Substitutions in a minibinder against a Eubacteriales NUDIX hydrolase

The target is a NUDIX hydrolase from Eubacteriales.

Target sequence: MLEKTFGQKEPSKKYTERVGAYGVGFDKNGKIPVAMTHLYNGKEGYFLLGGGIENDETHSRCIERECLEEAGLKVMPLNFVCKGDYFHFIEQTNTFFHGIGYFYYMEIDKVIANPTEPDHHLVWLTMDEVKEKLFLPHQIWAVEEIYKAFVKKALS

Starting binder sequence: MIEIELKDVKSEEELKRRINAELSKLSPEEVKGKIIQVDVNAESEVFPVMGVIIVARIREKFNVKSVDPEPGEEENGLIFRIEID

Folding the sequences together gives this model.
Amino acid sequence: MLEKTFGQKEPSKKYTERVGAYGVGFDKNGKIPVAMTHLYNGKEGYFLLGGGIENDETHSRCIERECLEEAGLKVMPLNFVCKGDYFHFIEQTNTFFHGIGYFYYMEIDKVIANPTEPDHHLVWLTMDEVKEKLFLPHQIWAVEEIYKAFVKKALS
Amino acid sequence: MIEIELKDVKSEEELKRRINAELSKLSPEEVKGKIIQVDVNAESEVFPVMGVIIVARIREKFNVKSVDPEPGEEENGLIFRIEID
Repeated sequence: MLEKTFGQKEPSKKYTERVGAYGVGFDKNGKIPVAMTHLYNGKEGYFLLGGGIENDETHSRCIERECLEEAGLKVMPLNFVCKGDYFHFIEQTNTFFHGIGYFYYMEIDKVIANPTEPDHHLVWLTMDEVKEKLFLPHQIWAVEEIYKAFVKKALS
Repeated sequence: MIEIELKDVKSEEELKRRINAELSKLSPEEVKGKIIQVDVNAESEVFPVMGVIIVARIREKFNVKSVDPEPGEEENGLIFRIEID
């Protein structure tokens, strides 16, 4: 399994853990759909479509649900590609956080609804914009891995 | 449920050949309304594209309703549960 850890775990600290599933897909121009929201400081934050796994759903059902909620986007996850985790301190909540992400290549069908998640907007980024704008380092890494595997290899 | 096992796949060409061979044993009547489970492991170069290849081959013969890929227990392994209409 391809996996990578970001940040440093402080041994004496208790971490709040969250396991999530996330999808990376590409439009016909190679752009990646992401959610834009606003951070605590009012600046735009960009995040992969996906989130915490709920109610014993599979990773695929989680990604499908989150894509609808965050972007109104109908998708089909096709391949687990990599697992990444990120240890970081969230100053705003005074929380040591351990985010665990399972990252999938997904086929994109179409927009079928408006997002229902507040302050979430579908944005399509180039790979260069992902590297510049995506907020979380393990998500950037996952997009890079999936991009290498799928965009350079005629995915038809 | 129909179970297919593909171990030690070395290339994309081998994956295509082996999944097609397994699918040739199946008729639409046998698979309608069932899940095809594919338990596969492969060389690292093949791993990230296994699902695209497998689903594409299945779609050529059957109407795919949903796909549930999961990490498998073996190195570079995945388990696909593919629901057929």

Nothing here is measured: every structure and every effect on binding is a prediction.

The predicted binding call for V67F/L78M is essentially no change from the starting design. Binder Val67, on strand 3, lies against target Met76 and Leu78 and makes a backbone hydrogen bond to target Arg61, and phenylalanine does the same. On binder strand 4, methionine takes over the contact of Leu78 with target Phe80. Elsewhere, binder Val52 gains contact with target Leu78, while binder Asp68 loses a hydrogen bond to target Ser60. The new hydrophobic side chains appear simply to do the work of the old ones. The starting design remains the template, the best design so far and the one on which each variant is built.

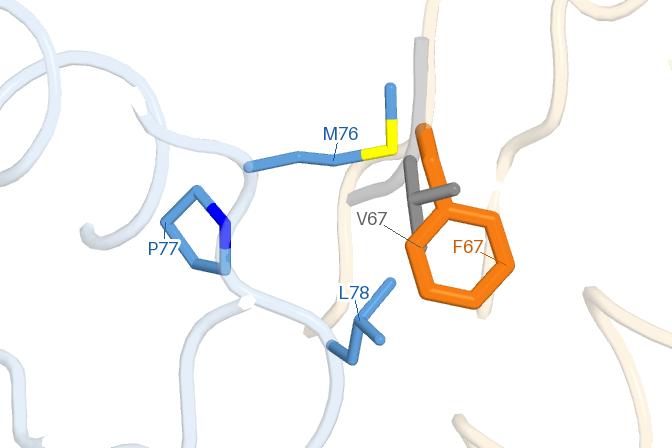
V67F beside target Met76, Pro77 and Leu78, with the old side chain in gray, the new one in orange and target residues in blue. Only one of the repeated predictions is pictured each time, with dashes for its possible hydrogen bonds; the discussion ignores those that don't recur across predictions.

For P48A, the modelled affinity is about unaltered. Binder Pro48, in helix 2, touches target Ala149 and makes a backbone hydrogen bond to target Asn79. Alanine keeps the bond, which needs no particular side chain, but no longer reaches Ala149. Binder Asp68 also loses its bond to target Ser60, and binder Pro69 its contact with target Pro77. These contacts seem to count for little, and the template stays.

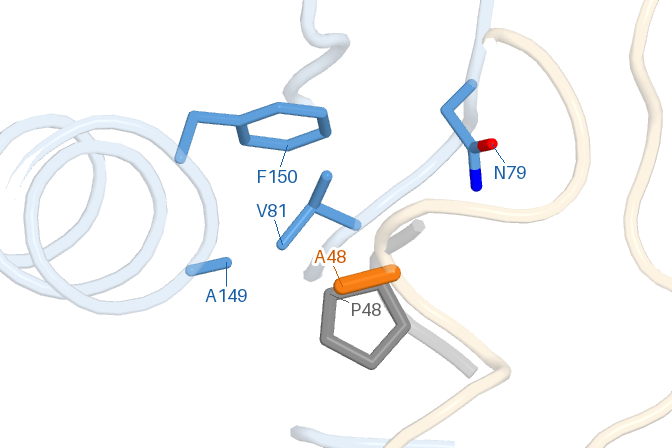
P48A with target Asn79, Val81, Ala149 and Phe150.

Adding F47L/G51M to the binder is expected to make binding far weaker. In the template, both helix 2 positions make backbone hydrogen bonds to target Asn79, and the Phe47 ring rests on target Phe80 and Val81. The variant cannot be placed reliably on the target, so its contacts are unknown. Glycine may let the helix approach more closely than methionine allows, and leucine may cover less surface than the ring, but the two effects cannot be separated. Neither substitution is kept.

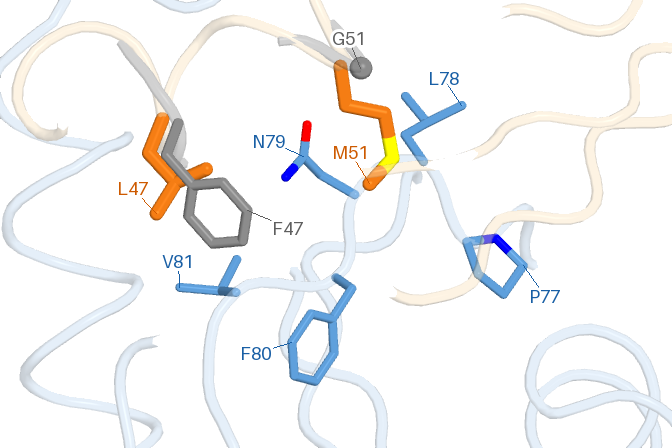
F47L/G51M laid onto the template's pose, with target Pro77, Leu78, Asn79, Phe80 and Val81.

The computed outcome of V49I for engagement of the target is an improvement. Binder Val49, in helix 2, sits against Phe150 on a target helix, and isoleucine has the same partner. No new contact explains the gain, although the extra carbon may fill the space beside the aromatic ring more snugly. V49I enters the template.

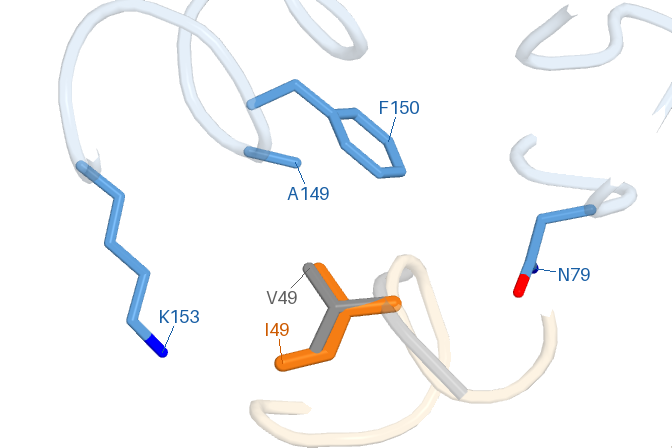
V49I with target Asn79, Ala149, Phe150 and Lys153.

What P71Y does, in the prediction, is reduce binding. Binder Pro71, on strand 3, touches target Met1, Phe80 and Tyr102, as does the tyrosine replacing it. The losses lie elsewhere: binder Phe47 leaves target Val81, and binder Pro69 leaves target Leu78 and Asn79. Accommodating the large ring, or removing proline's restraint on the backbone, may shift the binder away from these residues. The template keeps Pro71.

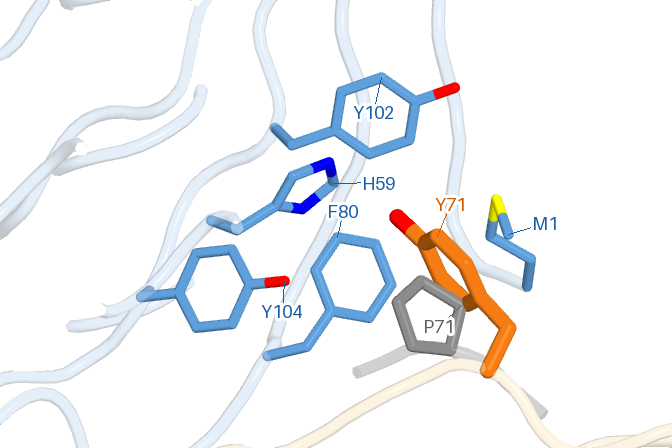
P71Y among target Met1, His59, Phe80, Tyr102 and Tyr104.

Versus the template, E70Q is predicted to bind about equally well. Binder Glu70, on strand 3, only grazes target Thr58, His59 and Tyr104, and glutamine grazes Tyr104 alone. The negative charge has no firm partner, which may be why removing it matters little. Binder Pro69 loses a backbone hydrogen bond to target Tyr104, and binder Pro71 loses touch with target Met1 and Tyr102, at no evident cost. The substitution is not carried forward.

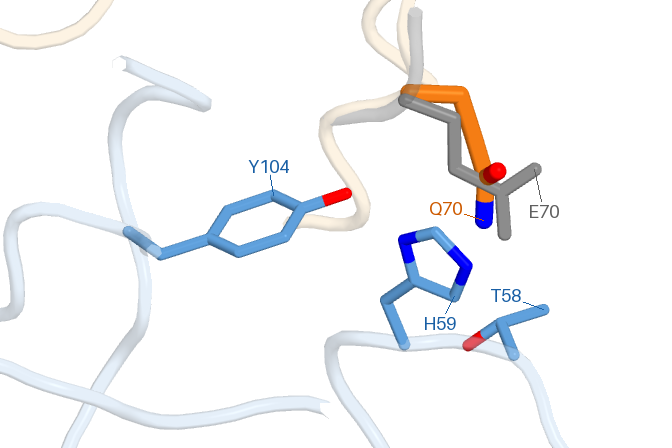
E70Q near target Thr58, His59 and Tyr104.

The predicted binding call for I49F/G72A is a gain. Where binder Ile49 meets only target Phe150, phenylalanine also reaches Ala149 and Lys153 along the same target helix. A broad ring suits a surface formed by another ring, a methyl group and the hydrocarbon stem of a lysine. Binder position 72 lies in a loop and has no lasting contact with the target as glycine or alanine. Contacts of binder Pro48 with target Val81 and of binder Pro71 with target Tyr102 drop out. Wider coverage at position 49 is a plausible cause of the gain, but alanine could also stiffen the loop, and neither substitution is tested alone. Both join the template.

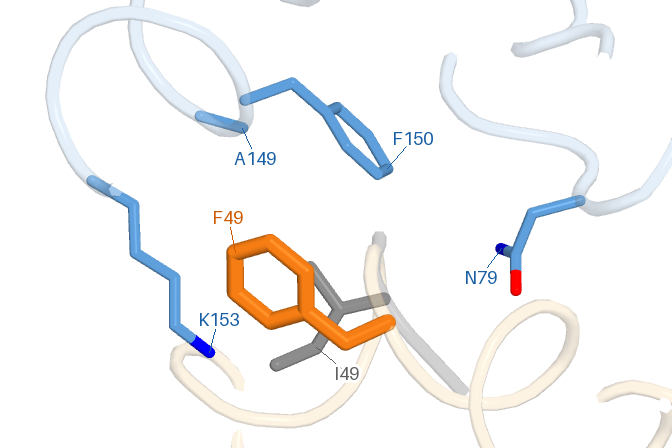
I49F with target Asn79, Ala149, Phe150 and Lys153.

For P69L, the modelled affinity is severely compromised. Binder Pro69, on strand 3, nestles against target Leu78, Asn79 and Tyr104. Leucine keeps these partners and adds target Pro77 and a backbone hydrogen bond to target Ser60, while binder Asp68 and Pro71 also gain contacts. However, backbone hydrogen bonds from binder Phe47 to target Asn79 and from binder Val67 to target Ser60 disappear, as does the contact of binder Pro48 with target Ala149. The longer side chain may pry helix 2 out of position, a reminder that added contacts need not mean a better fit. Pro69 stays.

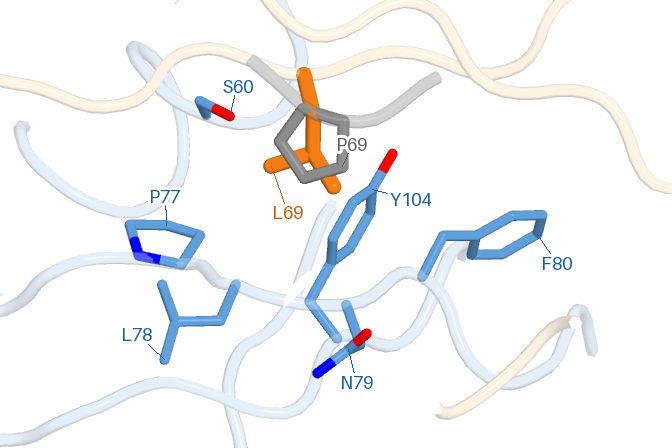
P69L with target Ser60, Pro77, Leu78, Asn79, Phe80 and Tyr104.

Adding D68V to the binder is expected to make binding much weaker. Binder Asp68, on strand 3, forms a salt bridge with target Arg61 and both touches and hydrogen bonds to target Thr58. With valine, no dependable arrangement of the complex emerges. Valine's side chain offers neither charge nor hydrogen bonding, so it probably leaves this polar patch without a suitable partner. The template keeps Asp68.

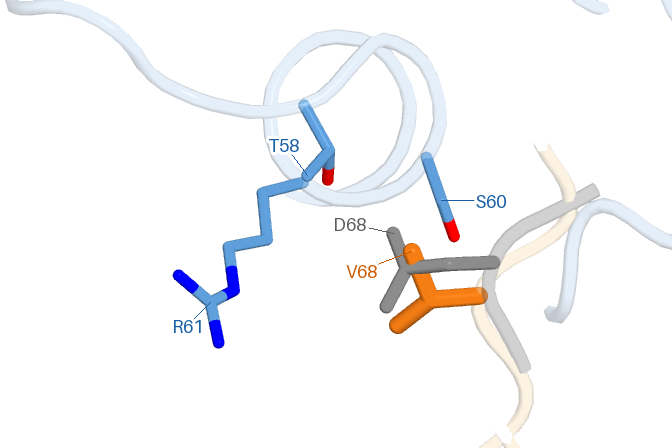
D68V with target Thr58, Ser60 and Arg61.

The computed outcome of F80L for engagement of the target is no real change. The binder's own Phe80, on strand 4, just brushes target Leu78 and Asn79, and leucine brushes only Leu78. Around it, binder Val52 and Val67 gain contact with target Leu78, target Ser60 exchanges a hydrogen bond with binder Val67 for one with binder Asp68, and binder Pro69 loses target Asn79. These shifts seem to balance, and a smaller hydrophobic residue appears adequate here. The template is unchanged.

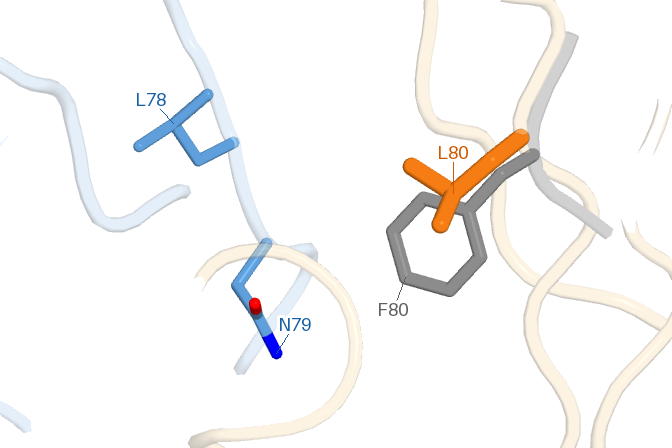
Binder substitution F80L near target Leu78 and Asn79.

What L78Q does, in the prediction, is boost binding. Binder Leu78, on strand 4, offers only nonpolar contact with target Phe80. Glutamine preserves that contact, reaches target Asn79 and hydrogen bonds to the backbone of target Phe80. Binder Pro48 also gains contact with target Val81, binder Val67 with target Leu78, and binder Asp68 bonds to target Ser60. The amide probably helps by satisfying a backbone polar group on the target strand. Methionine cannot do this well, which fits the neutral result of the earlier variant containing L78M. L78Q joins the template.

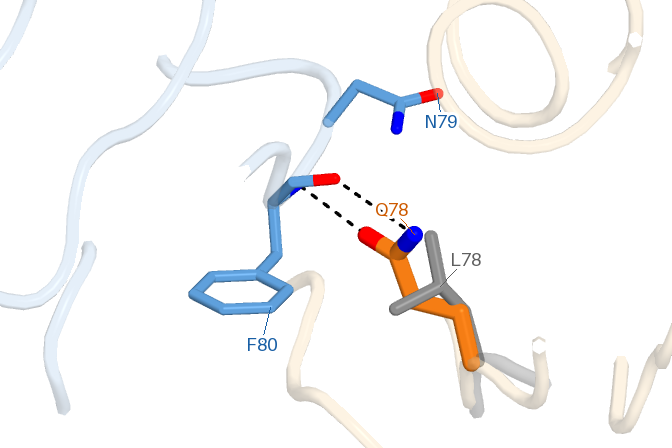
Binder substitution L78Q with target Asn79 and Phe80.

Versus the template, F80S is predicted to bind far worse. Binder Phe80 now leans on target Asn79, whereas serine makes no persistent contact with the target. Binder Pro48 loses its backbone hydrogen bond to target Asn79 and its contact with target Val81, and binder Val67 loses its backbone bond to target Ser60. Since leucine is tolerated here, albeit in an earlier template, the need is probably for hydrophobic bulk more than for a ring. That bulk may support helix 2 and strand 3 in the arrangement that fits the target. Binder Phe80 is retained.

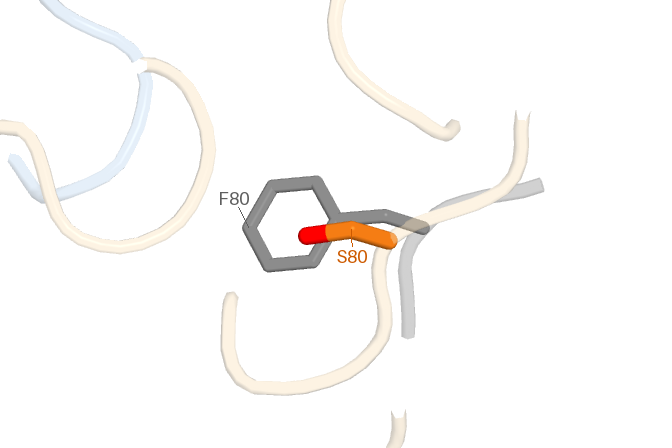
Binder substitution F80S, with the old binder laid onto the new pose and no target residue near enough to be drawn.

The predicted binding call for F49L is about no change. Leucine at this helix 2 position still meets target Phe150 and Lys153, though it gives up the ring's contact with target Ala149. Binder Val67 loses its backbone bond to target Ser60, and binder Pro71 its contact with target Tyr102. Position 49 therefore seems to need a hydrophobic side chain of sufficient reach, aromatic or not. The template keeps Phe49.

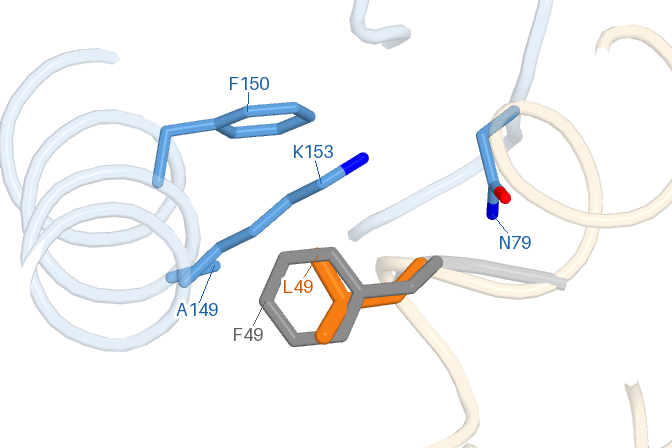
F49L with target Asn79, Ala149, Phe150 and Lys153.

For R59L/D68S, the modelled affinity is compromised. Binder Arg59, in helix 2, forms a salt bridge with target Glu107, while leucine finds no stable partner. Binder Asp68 pairs with target Arg61 and hydrogen bonds to target Thr58 and Ser60, while the shorter, neutral serine only skims Thr58 and Ser60. Binder Val67 also loses contact with target Leu78. The missing charge pairs are a likely cause, though the share of each substitution is unknown. The loss is smaller than with D68V, perhaps because serine suits a polar patch better than valine, but the templates differ. Neither substitution is kept.

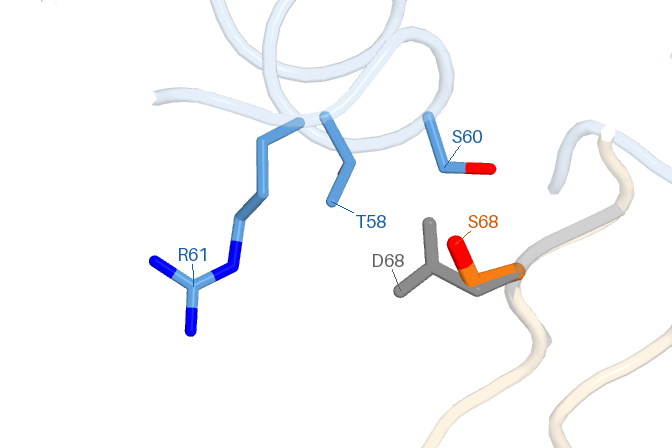
D68S with target Thr58, Ser60 and Arg61.

Adding P48L to the binder is expected to leave binding much the same. Leucine keeps the backbone hydrogen bond from helix 2 to target Asn79 but loses proline's contacts with target Val81 and Ala149. The links of binder Val67 to target Leu78, binder Asp68 to target Ser60 and binder Gln78 to target Asn79 also lapse. As with P48A, the backbone seems to matter more here than the side chain. Pro48 stays.

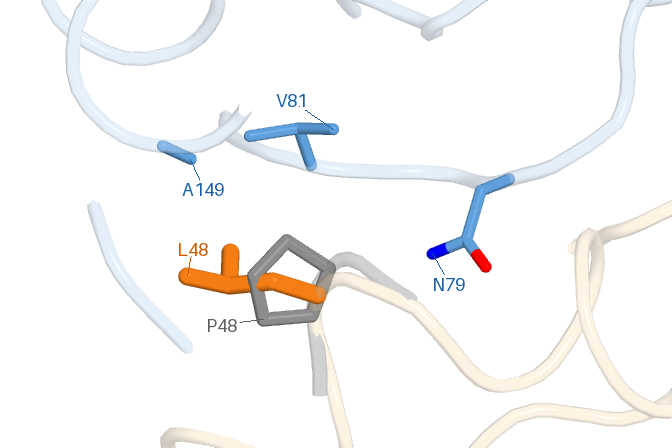
P48L with target Asn79, Val81 and Ala149.

The best design overall carries V49F/G72A/L78Q relative to the start, with position 49 reached by way of isoleucine. It is predicted to bind far better than the starting design, and its interface is modelled with confidence.

Final binder sequence: MIEIELKDVKSEEELKRRINAELSKLSPEEVKGKIIQVDVNAESEVFPFMGVIIVARIREKFNVKSVDPEPAEEENGQIFRIEID

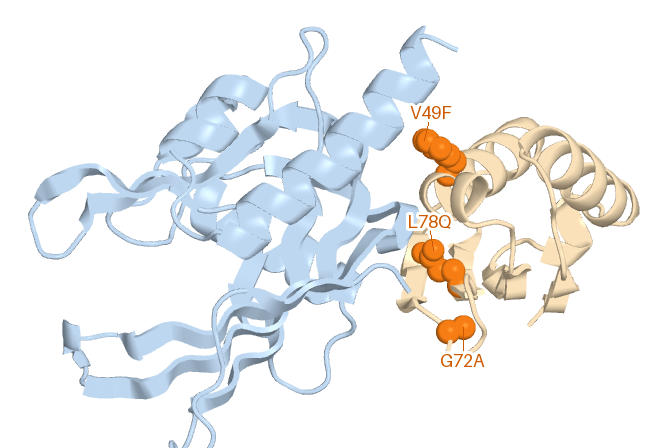
The whole final complex, with the target in pale blue, the binder in pale orange and the side chains of V49F/G72A/L78Q as orange spheres.

The predictions favor a binder that holds the backbone of helix 2, at Phe47, Pro48, Met50 and Gly51, within hydrogen bonding reach of target Asn79. Around this anchor they favor a sizeable hydrophobic residue at binder position 49, phenylalanine or leucine, against target Phe150 and Lys153, and glutamine at binder position 78 to bond with the backbone of target Phe80. Binder position 80 appears to need hydrophobic bulk despite its modest contact with the target. On binder strand 3, the preferred residues are prolines at 69 and 71 and aspartate at 68, facing target Thr58, Ser60 and Arg61. The best design also keeps nonpolar contacts through binder Val52, Val55 and Val67, and salt bridges from binder Arg59 to target Glu107 and binder Glu12 to target Lys153, though none of these positions is tested alone.

Binder positions 48 and 70 tolerate the substitutions tried. The predictions disfavor replacing Phe47 and Gly51 together with leucine and methionine, putting bulkier residues in place of the strand 3 prolines, shrinking binder Phe80 to serine, and removing the charge of Asp68, whether with valine alone or with serine alongside the loss of Arg59.